A proline in a loop of the target, a metallo-beta-lactamase domain-containing protein from the Microgenomates group, offered its nonpolar ring to a 73-residue minibinder. Nearby helices completed the site with a hydrophobic patch and acidic side chains.

Target sequence: MKIISLVVGQLQTNCFLAVDQETDEALIIDSGDDAELIIQKIQDERIKPVGIVATHGHFDHCLAVLELRLAFSIPFYLHQNDLALLKRMSSSARHFLGIEVGPAPKVDRFIKAGDNLSFGKESFEVIETFGHTPGSISLYSQPNKVIFVGDTIFADGGVGRTDFSYSNEADLNKSIKKLLKLPAETLVYTGHGEETTIGEWDGKK

Starting binder sequence: MSAVREEARALLERFQDAREYSVDDFKKAVLKFFKKNGLEEEAEKIVKELEENSDEERIKALALRQLLKVIRQ

Predicted complex (target, then binder):
């Protein structure tokens, strides 16, 4: 598996292209903004996107989904518990950034714990990592020793915010305990900032 | 919100409701929107960019971007 990262939007969200190197099929993870940049990268690398997934329904992880979904004719995946957040994408962008944006993308398939997202010969297992949002998920590849955690944990030992009315600190703590059960060498890709490992994160908390 | 922005949002929702549009259907719908709303310069730009591209995904992305610019302006 090849992982390409792009920093997108005003909130500097990490968008990832997870690529099966045998088929060039890819999953787009957290296409938060800057669809033109993402499309240009896809074309330059000769990648074949087959799906889009958001780790959670915050607007800064979803603003480019509509364009990519329609341009490539590919499905969008989200946990059902974040549908209400996704539907508020336009009002959230207006509130936090003062910008008008397009309508929220349609979700083609709701995903849940134990589901697998396949692209070529690669796949991710969906892990529910609720707390930052009601429907936050992580994408785990055991063979590749990688996990995409969205805004659940960050490289500096930090955790996702839980001060929103829909957040839940107790759920976040349970989710972190799930992540800490993974092998210490598991490479952690975060929603913002640098990657880490489970072991490094555990040492910094 | 302007009537033009609301119409652009409605067109994007229509695209989302359809399982599949041909490239030609996409082009026609977007160009019709711009012509109807007195935005012929934008339509001419789209036509020129579409004539320079043969990649279906790129053509769709360019058309969608022009609609989104109307909303973001």
């Amino acid at each position: 598996m090849k992982i390409i990262s792009l920093v997108v939007g005003q909130l500097q969200t990490n968008c990832f292209l997870a690529v099966d190197q045998e088929t060039d099929e890819a999953l787009i993870i957290d296409s938060g903004d800057d669809a033109e940049l993402i499309i240009q990268k896809i074309q330059d690398e000769r990648i074949k996107p087959v799906g889009i997934v958001a780790t959670h329904g915050h607007f800064d992880h979803c603003l480019a989904v509509l364009e990519l979904r329609l341009a490539f004719s590919i499905p969008f995946y989200l946990h059902q518990n974040d549908l209400a957040l996704l539907k508020r994408m336009s009002s959230s962008a207006r509130h936090f950034l003062g910008i008008e944006v397009g309508p929220a993308p349609k979700v083609d398939r709701f995903i849940k714990a134990g589901d697998n997202l396949s692209f070529g010969k690669e796949s991710f297992e969906v892990i529910e990592t609720f707390g930052h949002t009601p429907g936050s998920i992580s994408l785990y590849s055991q063979p590749n020793k990688v996990i995409f955690v969205g805004d659940t944990i960050f490289a500096d030992g930090g955790v996702g915010r839980t001060d929103f009315s829909y957040s839940n600190e107790a759920d976040l703590n349970k989710s972190i305990k799930k992540l800490l059960k993974l092998p210490a060498e598991t490479l952690v890709y975060t929603g913002h900032g640098e990657e880490t490992t489970i072991g490094e994160w555990d040492g910094k908390k | 919100m302007s009537a033009v922005r609301e119409e652009a949002r409605a067109l994007l929702e229509r695209f989302q409701d359809a399982r599949e549009y041909s490239v030609d259907d996409f082009k026609k719908a977007v160009l019709k929107f711009f012509k109807k709303n007195g935005l012929e310069e934008e339509a001419e730009k789209i036509v020129k960019e579409l004539e320079e591209n043969s990649d279906e995904e790129r053509i769709k992305a360019l058309a969608l971007r022009q609609l989104l610019k109307v909303i973001r302006q």

All structures and binding changes described here were predicted by computation, not observed in experiments.

The binder's first helix rested against that proline, Pro103, while its fourth ran across target Leu70, Ala71, Glu67 and Glu36. Each variant was built from and compared with the best design so far, called the reference.

After R9H/L64F, the binder showed a large predicted loss in affinity relative to the starting design. Binder Arg9 had hydrogen-bonded to target Ser90 and the Val101 backbone, whereas the shorter histidine only leaned on Gly102 and Pro103. Binder Leu64 had touched target Glu67, Leu70 and Ala71, but phenylalanine kept only Leu70. Either mutation could have been responsible, and neither was kept.

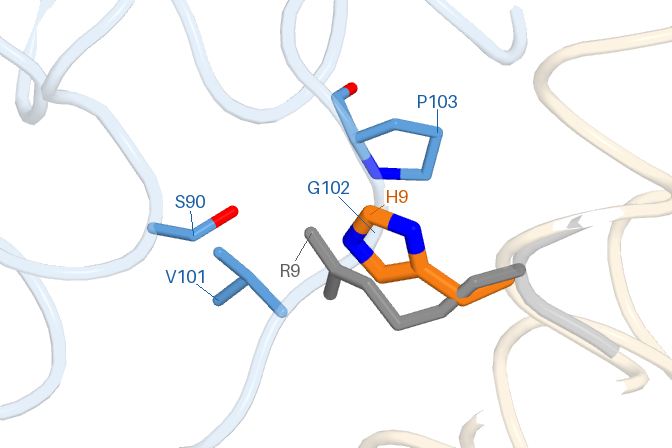
R9H beside target Ser90, Val101, Gly102 and Pro103, with the old side chain gray, the new one orange and target residues blue. Each close-up shows one of several predicted models, with close polar atoms joined by dashes; a bond that most other predictions lack is treated as absent in the text.

Incorporating E57M/L64K was predicted to reduce affinity sharply. Methionine gave up binder Glu57's contacts with target Ala71 and Phe72, Lys64 touched only target Leu70, and the binder shifted on the site. A charged side chain probably suited this nonpolar patch less well than leucine, though its effect was not isolated.

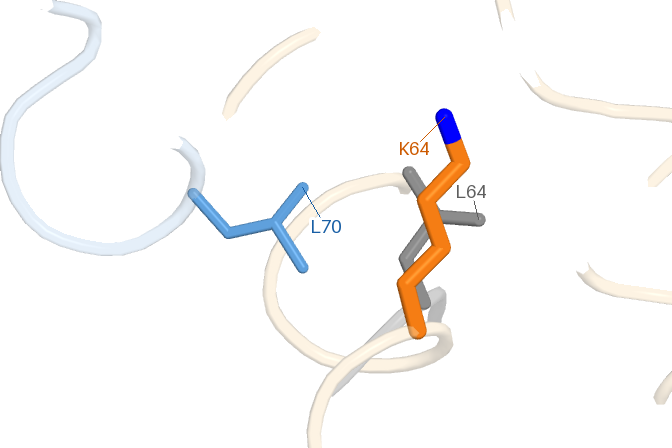
L64K near target Leu70, with the old binder superimposed on the new pose.

Engineered into the reference, E7K/R65H/L68N tightened modelled binding. Binder His65 replaced arginine's salt bridge to target Glu36 with a hydrogen bond, and binder Asn68 hydrogen-bonded to target Glu67, which leucine had merely touched. An amide is a plausible better neighbour for a carboxylate, but the credit belonged to the set, including binder Lys7, which made no lasting contact. All three mutations were carried forward.

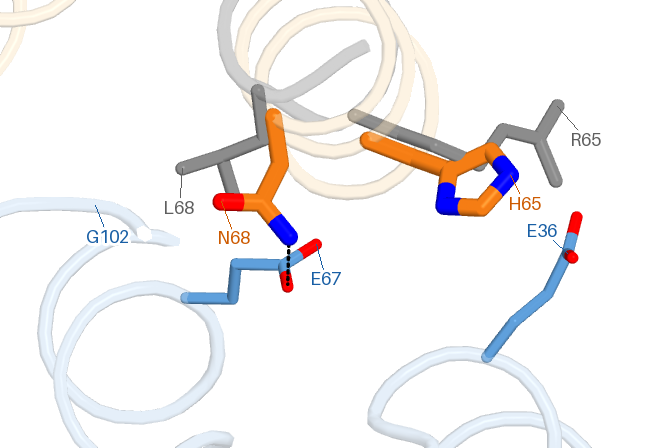
R65H and L68N with target Glu36 and Glu67.

Predicted binding, given D17Q/K60F, dropped steeply. Binder position 17 lost its salt bridge to target Lys106. Binder Lys60 had touched target Ala71 and hydrogen-bonded to Ser73, whereas phenylalanine, with no side-chain donor, lay against Leu70. The new nonpolar contact apparently did not repay what was lost, and the reference stood.

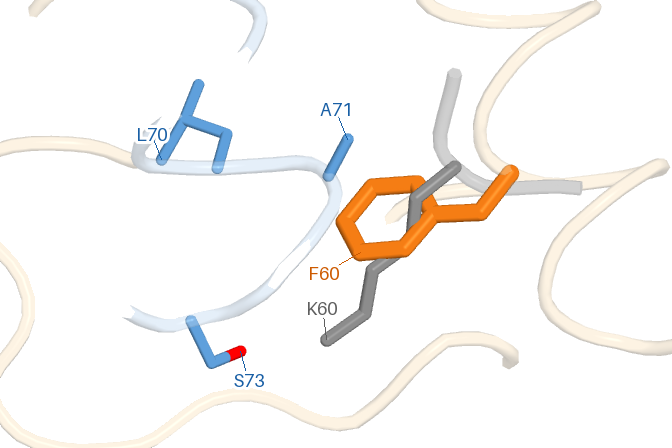
K60F among target Leu70, Ala71 and Ser73.

After D17Q/K60V/A61W, computed affinity was about equal to that of the reference. The links to target Lys106 and Ser73 disappeared again, although binder Val60 stayed against target Ala71. Binder Ala61 had reached only target Ile39, while tryptophan also covered Glu36 and Glu67 and hydrogen-bonded to the latter. That gain may have offset the losses, or valine may simply have fitted better than phenylalanine. The variant was not adopted.

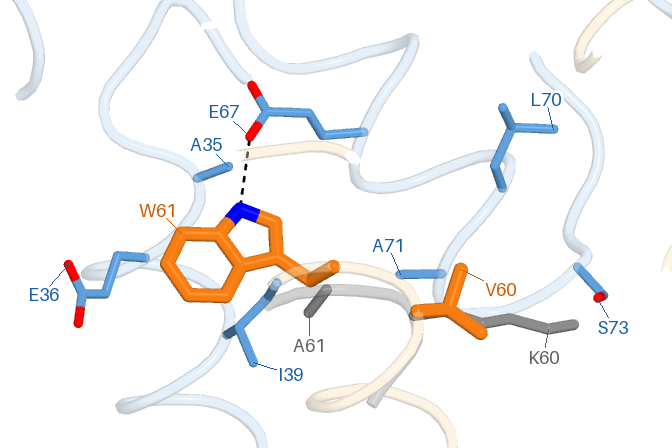
A61W and K60V with target Glu36, Ile39, Glu67, Ala71 and Ser73.

Incorporating Q16L/E57R greatly reduced predicted affinity. Binder Arg57 still touched target Phe72, so the clearer change lay at binder Gln16, which had hydrogen-bonded to the backbone of target Ala104 and Lys106. Leucine settled against target Leu66, Pro103 and Pro105 but could not replace those bonds, a likely cost. Binder Arg19 also gained a salt bridge to target Asp108 while approaching the like-charged Arg69.

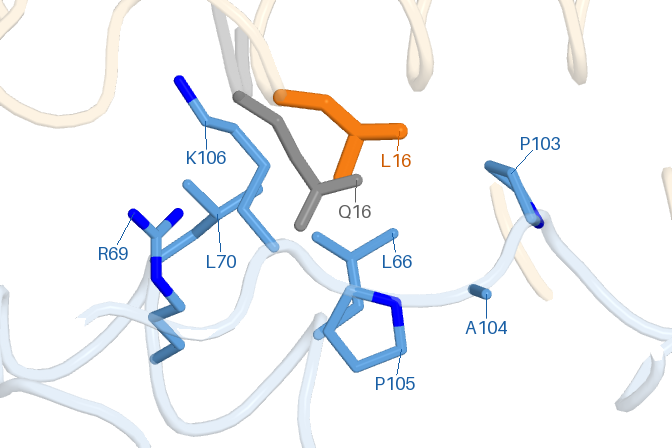
Q16L between target Leu66 and the loop from Pro103 to Lys106.

Introduced into the reference, R5G/Q16K/A61T loosened modelled binding severely. Binder Lys16 made a backbone hydrogen bond with target Arg69 but lost glutamine's bonds to the loop, and binder Asp17 let go of target Lys106. Binder Gly5 lost touch with target Glu100, while Thr61 stayed on target Ile39. Lysine seemed a poor substitute for the amide, though glycine may also have weakened the first helix.

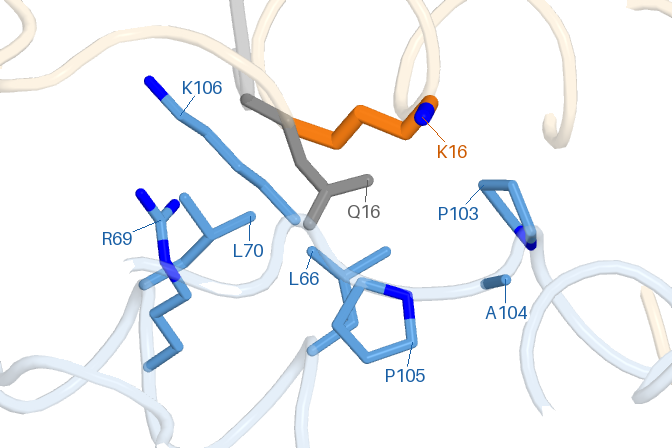
Q16K with target Leu66, Arg69, Pro103, Ala104 and Lys106.

Given M1P/R5M/E13D, computed binding stayed roughly level, and the reference was retained. Binder Met5 touched target Glu100 as arginine had, and binder Asp13 rested on target Pro103 as glutamate had. The binder's first residue had only grazed the target before proline replaced it. With the contacts so little changed, a similar result made sense.

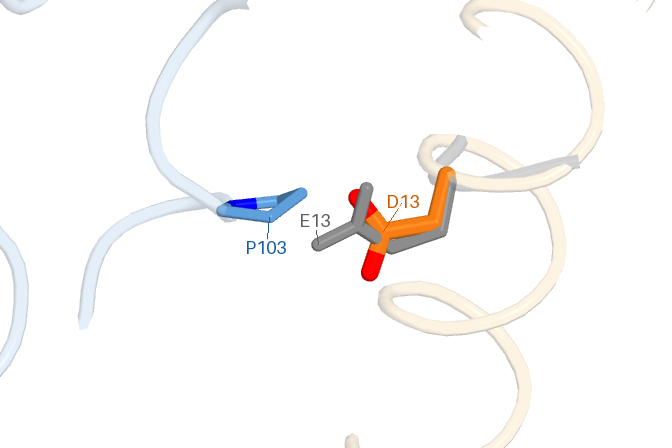
E13D next to target Pro103.

After E56P/E57S, the binder showed approximate parity with the reference in predicted affinity. Binder position 56 had no persistent contact before or after. Binder Ser57 remained against target Phe72 and added a hydrogen bond to the Ala71 backbone, suggesting that a negative charge was dispensable there. Neither mutation was carried forward.

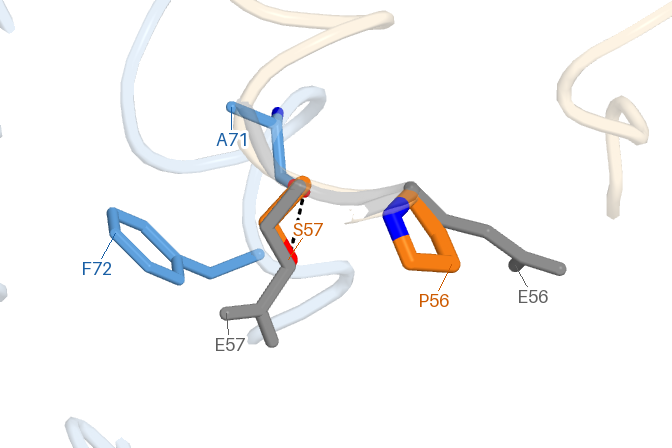
E57S and E56P with target Ala71 and Phe72.

Incorporating R5K/A61Y boosted predicted affinity. Where alanine had met only target Ile39, binder Tyr61 spread across Ala35, Glu36, Ile39 and Glu67, hydrogen-bonding to the side chain and backbone of Glu36. Nearby, binder Arg58 gained a salt bridge to target Glu36 and a hydrogen bond to Gln40, and binder Asp55 bonded to target Gln43. Since binder Lys5 lost arginine's contact with target Glu100, the ring and its hydroxyl were the likelier source of the gain, though untested alone. This variant became the reference.

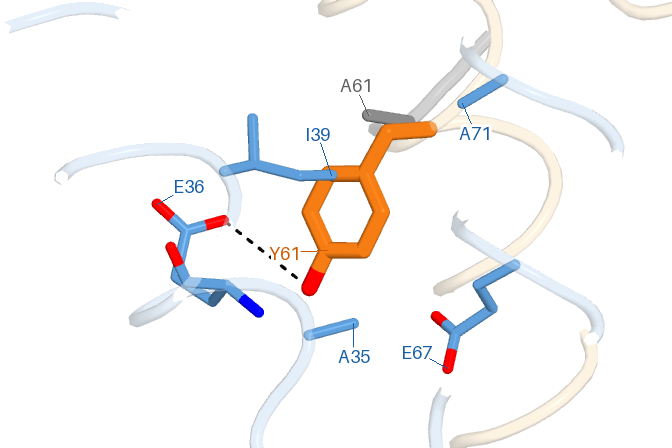
A61Y with target Ala35, Glu36, Ile39 and Glu67.

Built into that reference, S2A/R9K roughly preserved modelled binding but was not adopted. Binder position 2 stayed clear of the target. Binder Lys9 lost arginine's hydrogen bonds to target Ser90 and Val101 and came near the like-charged Arg94, yet formed a salt bridge with Glu100. A long, positive side chain apparently had more than one way to engage this region.

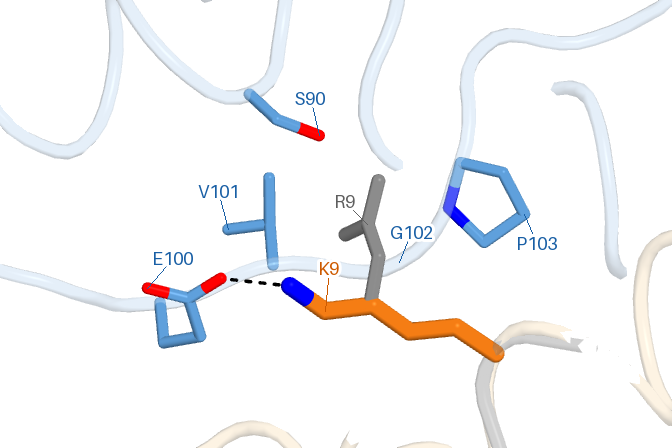
R9K beside target Ser90, Glu100, Val101 and Pro103.

With K60F/Y61R/I71R, predicted binding fell far below that of the reference. The binder could not be placed reliably, so no new contacts could explain the result. The mutations removed binder Lys60's hydrogen bonds to target Ser73 and the Leu70 and Ala71 backbones, the binder's Tyr61 ring, and its Ile71 contact with target Glu100, Val101 and Gly102. Any of these might have mattered.

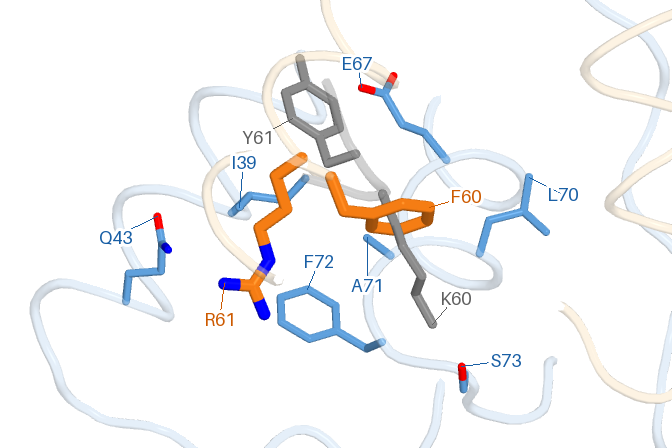
Y61R and K60F with target Ile39, Glu67, Leu70, Ala71 and Ser73.

After L12P/F26H, the binder suffered a large loss in computed affinity, and its position on the target was again uncertain. Binder Leu12 had lain against target Leu66 and Pro103, while binder Phe26 had only brushed target Leu70. Proline lacks the backbone hydrogen that a helix needs, so it may have distorted the first helix. Histidine in the second could also have disturbed the fold.

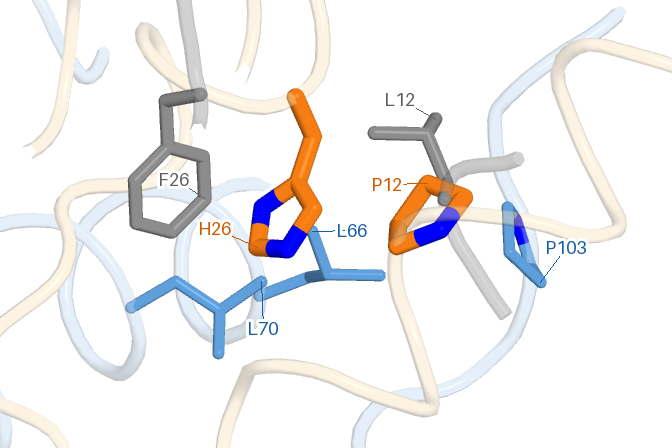
L12P and F26H near target Leu66, Leu70 and Pro103, with the variant superimposed on the earlier pose.

Incorporating L12G/F15L was expected to cut affinity heavily. Binder Gly12 scarcely reached target Leu66 and Pro103, and binder Leu15 lost phenylalanine's faint contact with target Leu70. Farther away, the salt bridge between binder Arg58 and target Glu36 also disappeared. Lost hydrophobic packing and a more flexible helix were both plausible causes.

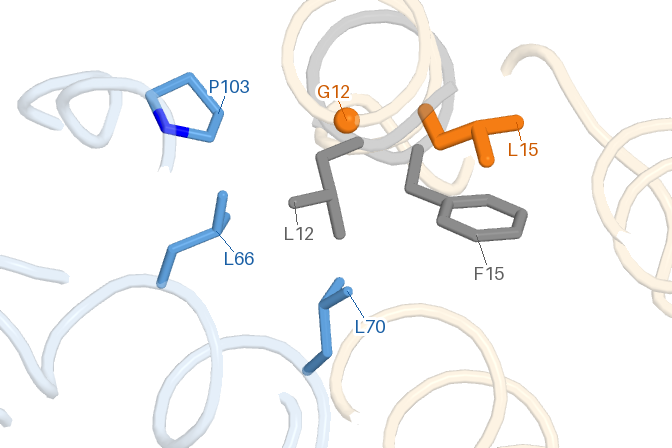
L12G and F15L with target Leu66, Leu70 and Pro103.

Engineered into the reference, L12A/Q16E/E57D loosened predicted binding. Binder Ala12 kept target Pro103 but lost Leu66, and binder Asp57 traded target Phe72 for a hydrogen bond to Ser73. Binder Glu16 made a backbone hydrogen bond with target Arg69 but none to Ala104 or Lys106. Glutamate resembles glutamine in shape but lacks its donor group, which may have contributed to the loss.

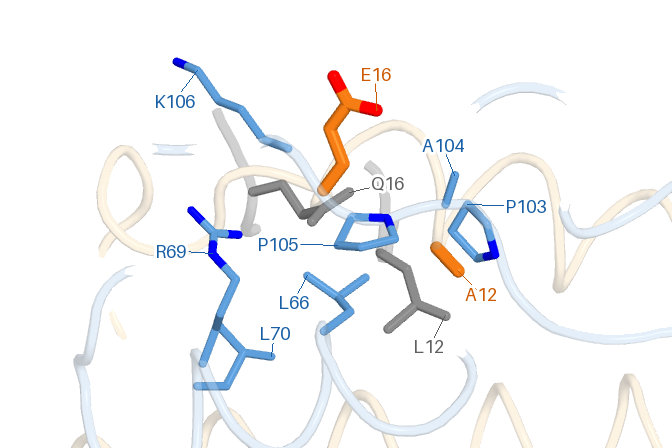
Q16E and L12A with target Leu66, Arg69, Pro103, Ala104 and Lys106.

The best design overall therefore carried R5K/E7K/A61Y/R65H/L68N. It was predicted to bind better than the starting design, with a confidently modelled interface.

Final binder sequence: MSAVKEKARALLERFQDAREYSVDDFKKAVLKFFKKNGLEEEAEKIVKELEENSDEERIKYLALHQLNKVIRQ

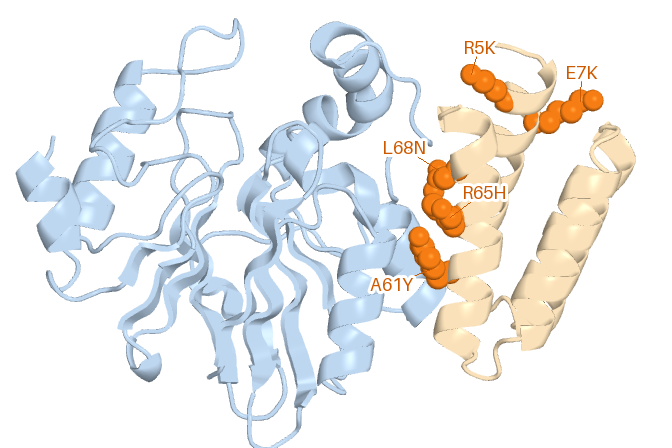
The final complex, with the target pale blue, the binder pale orange and side chains that differ from the start as orange spheres.

On the binder's first helix, the predictions favored leucine at 12 against target Leu66 and Pro103, glutamine at 16 to bond with the target loop's backbone, and arginine or lysine at 9. On the fourth, they favored lysine at 60 by target Ser73, leucine at 64 on target Leu70, and a large ring capable of hydrogen bonding at 61, with tyrosine in the best design. Polar histidine at 65 and asparagine at 68 suited target Glu67, while binder Ile71 lay on the target loop and binder Arg72 paired with target Asp33.

Binder positions 1, 2, 5, 13, 56 and 57 each tolerated some change. The predictions disfavored variants that shrank Leu12 or made it proline, replaced Gln16, put phenylalanine at 60, or put phenylalanine or lysine at 64. Because mutations always came in groups, these preferences remained inferences from the combinations tried.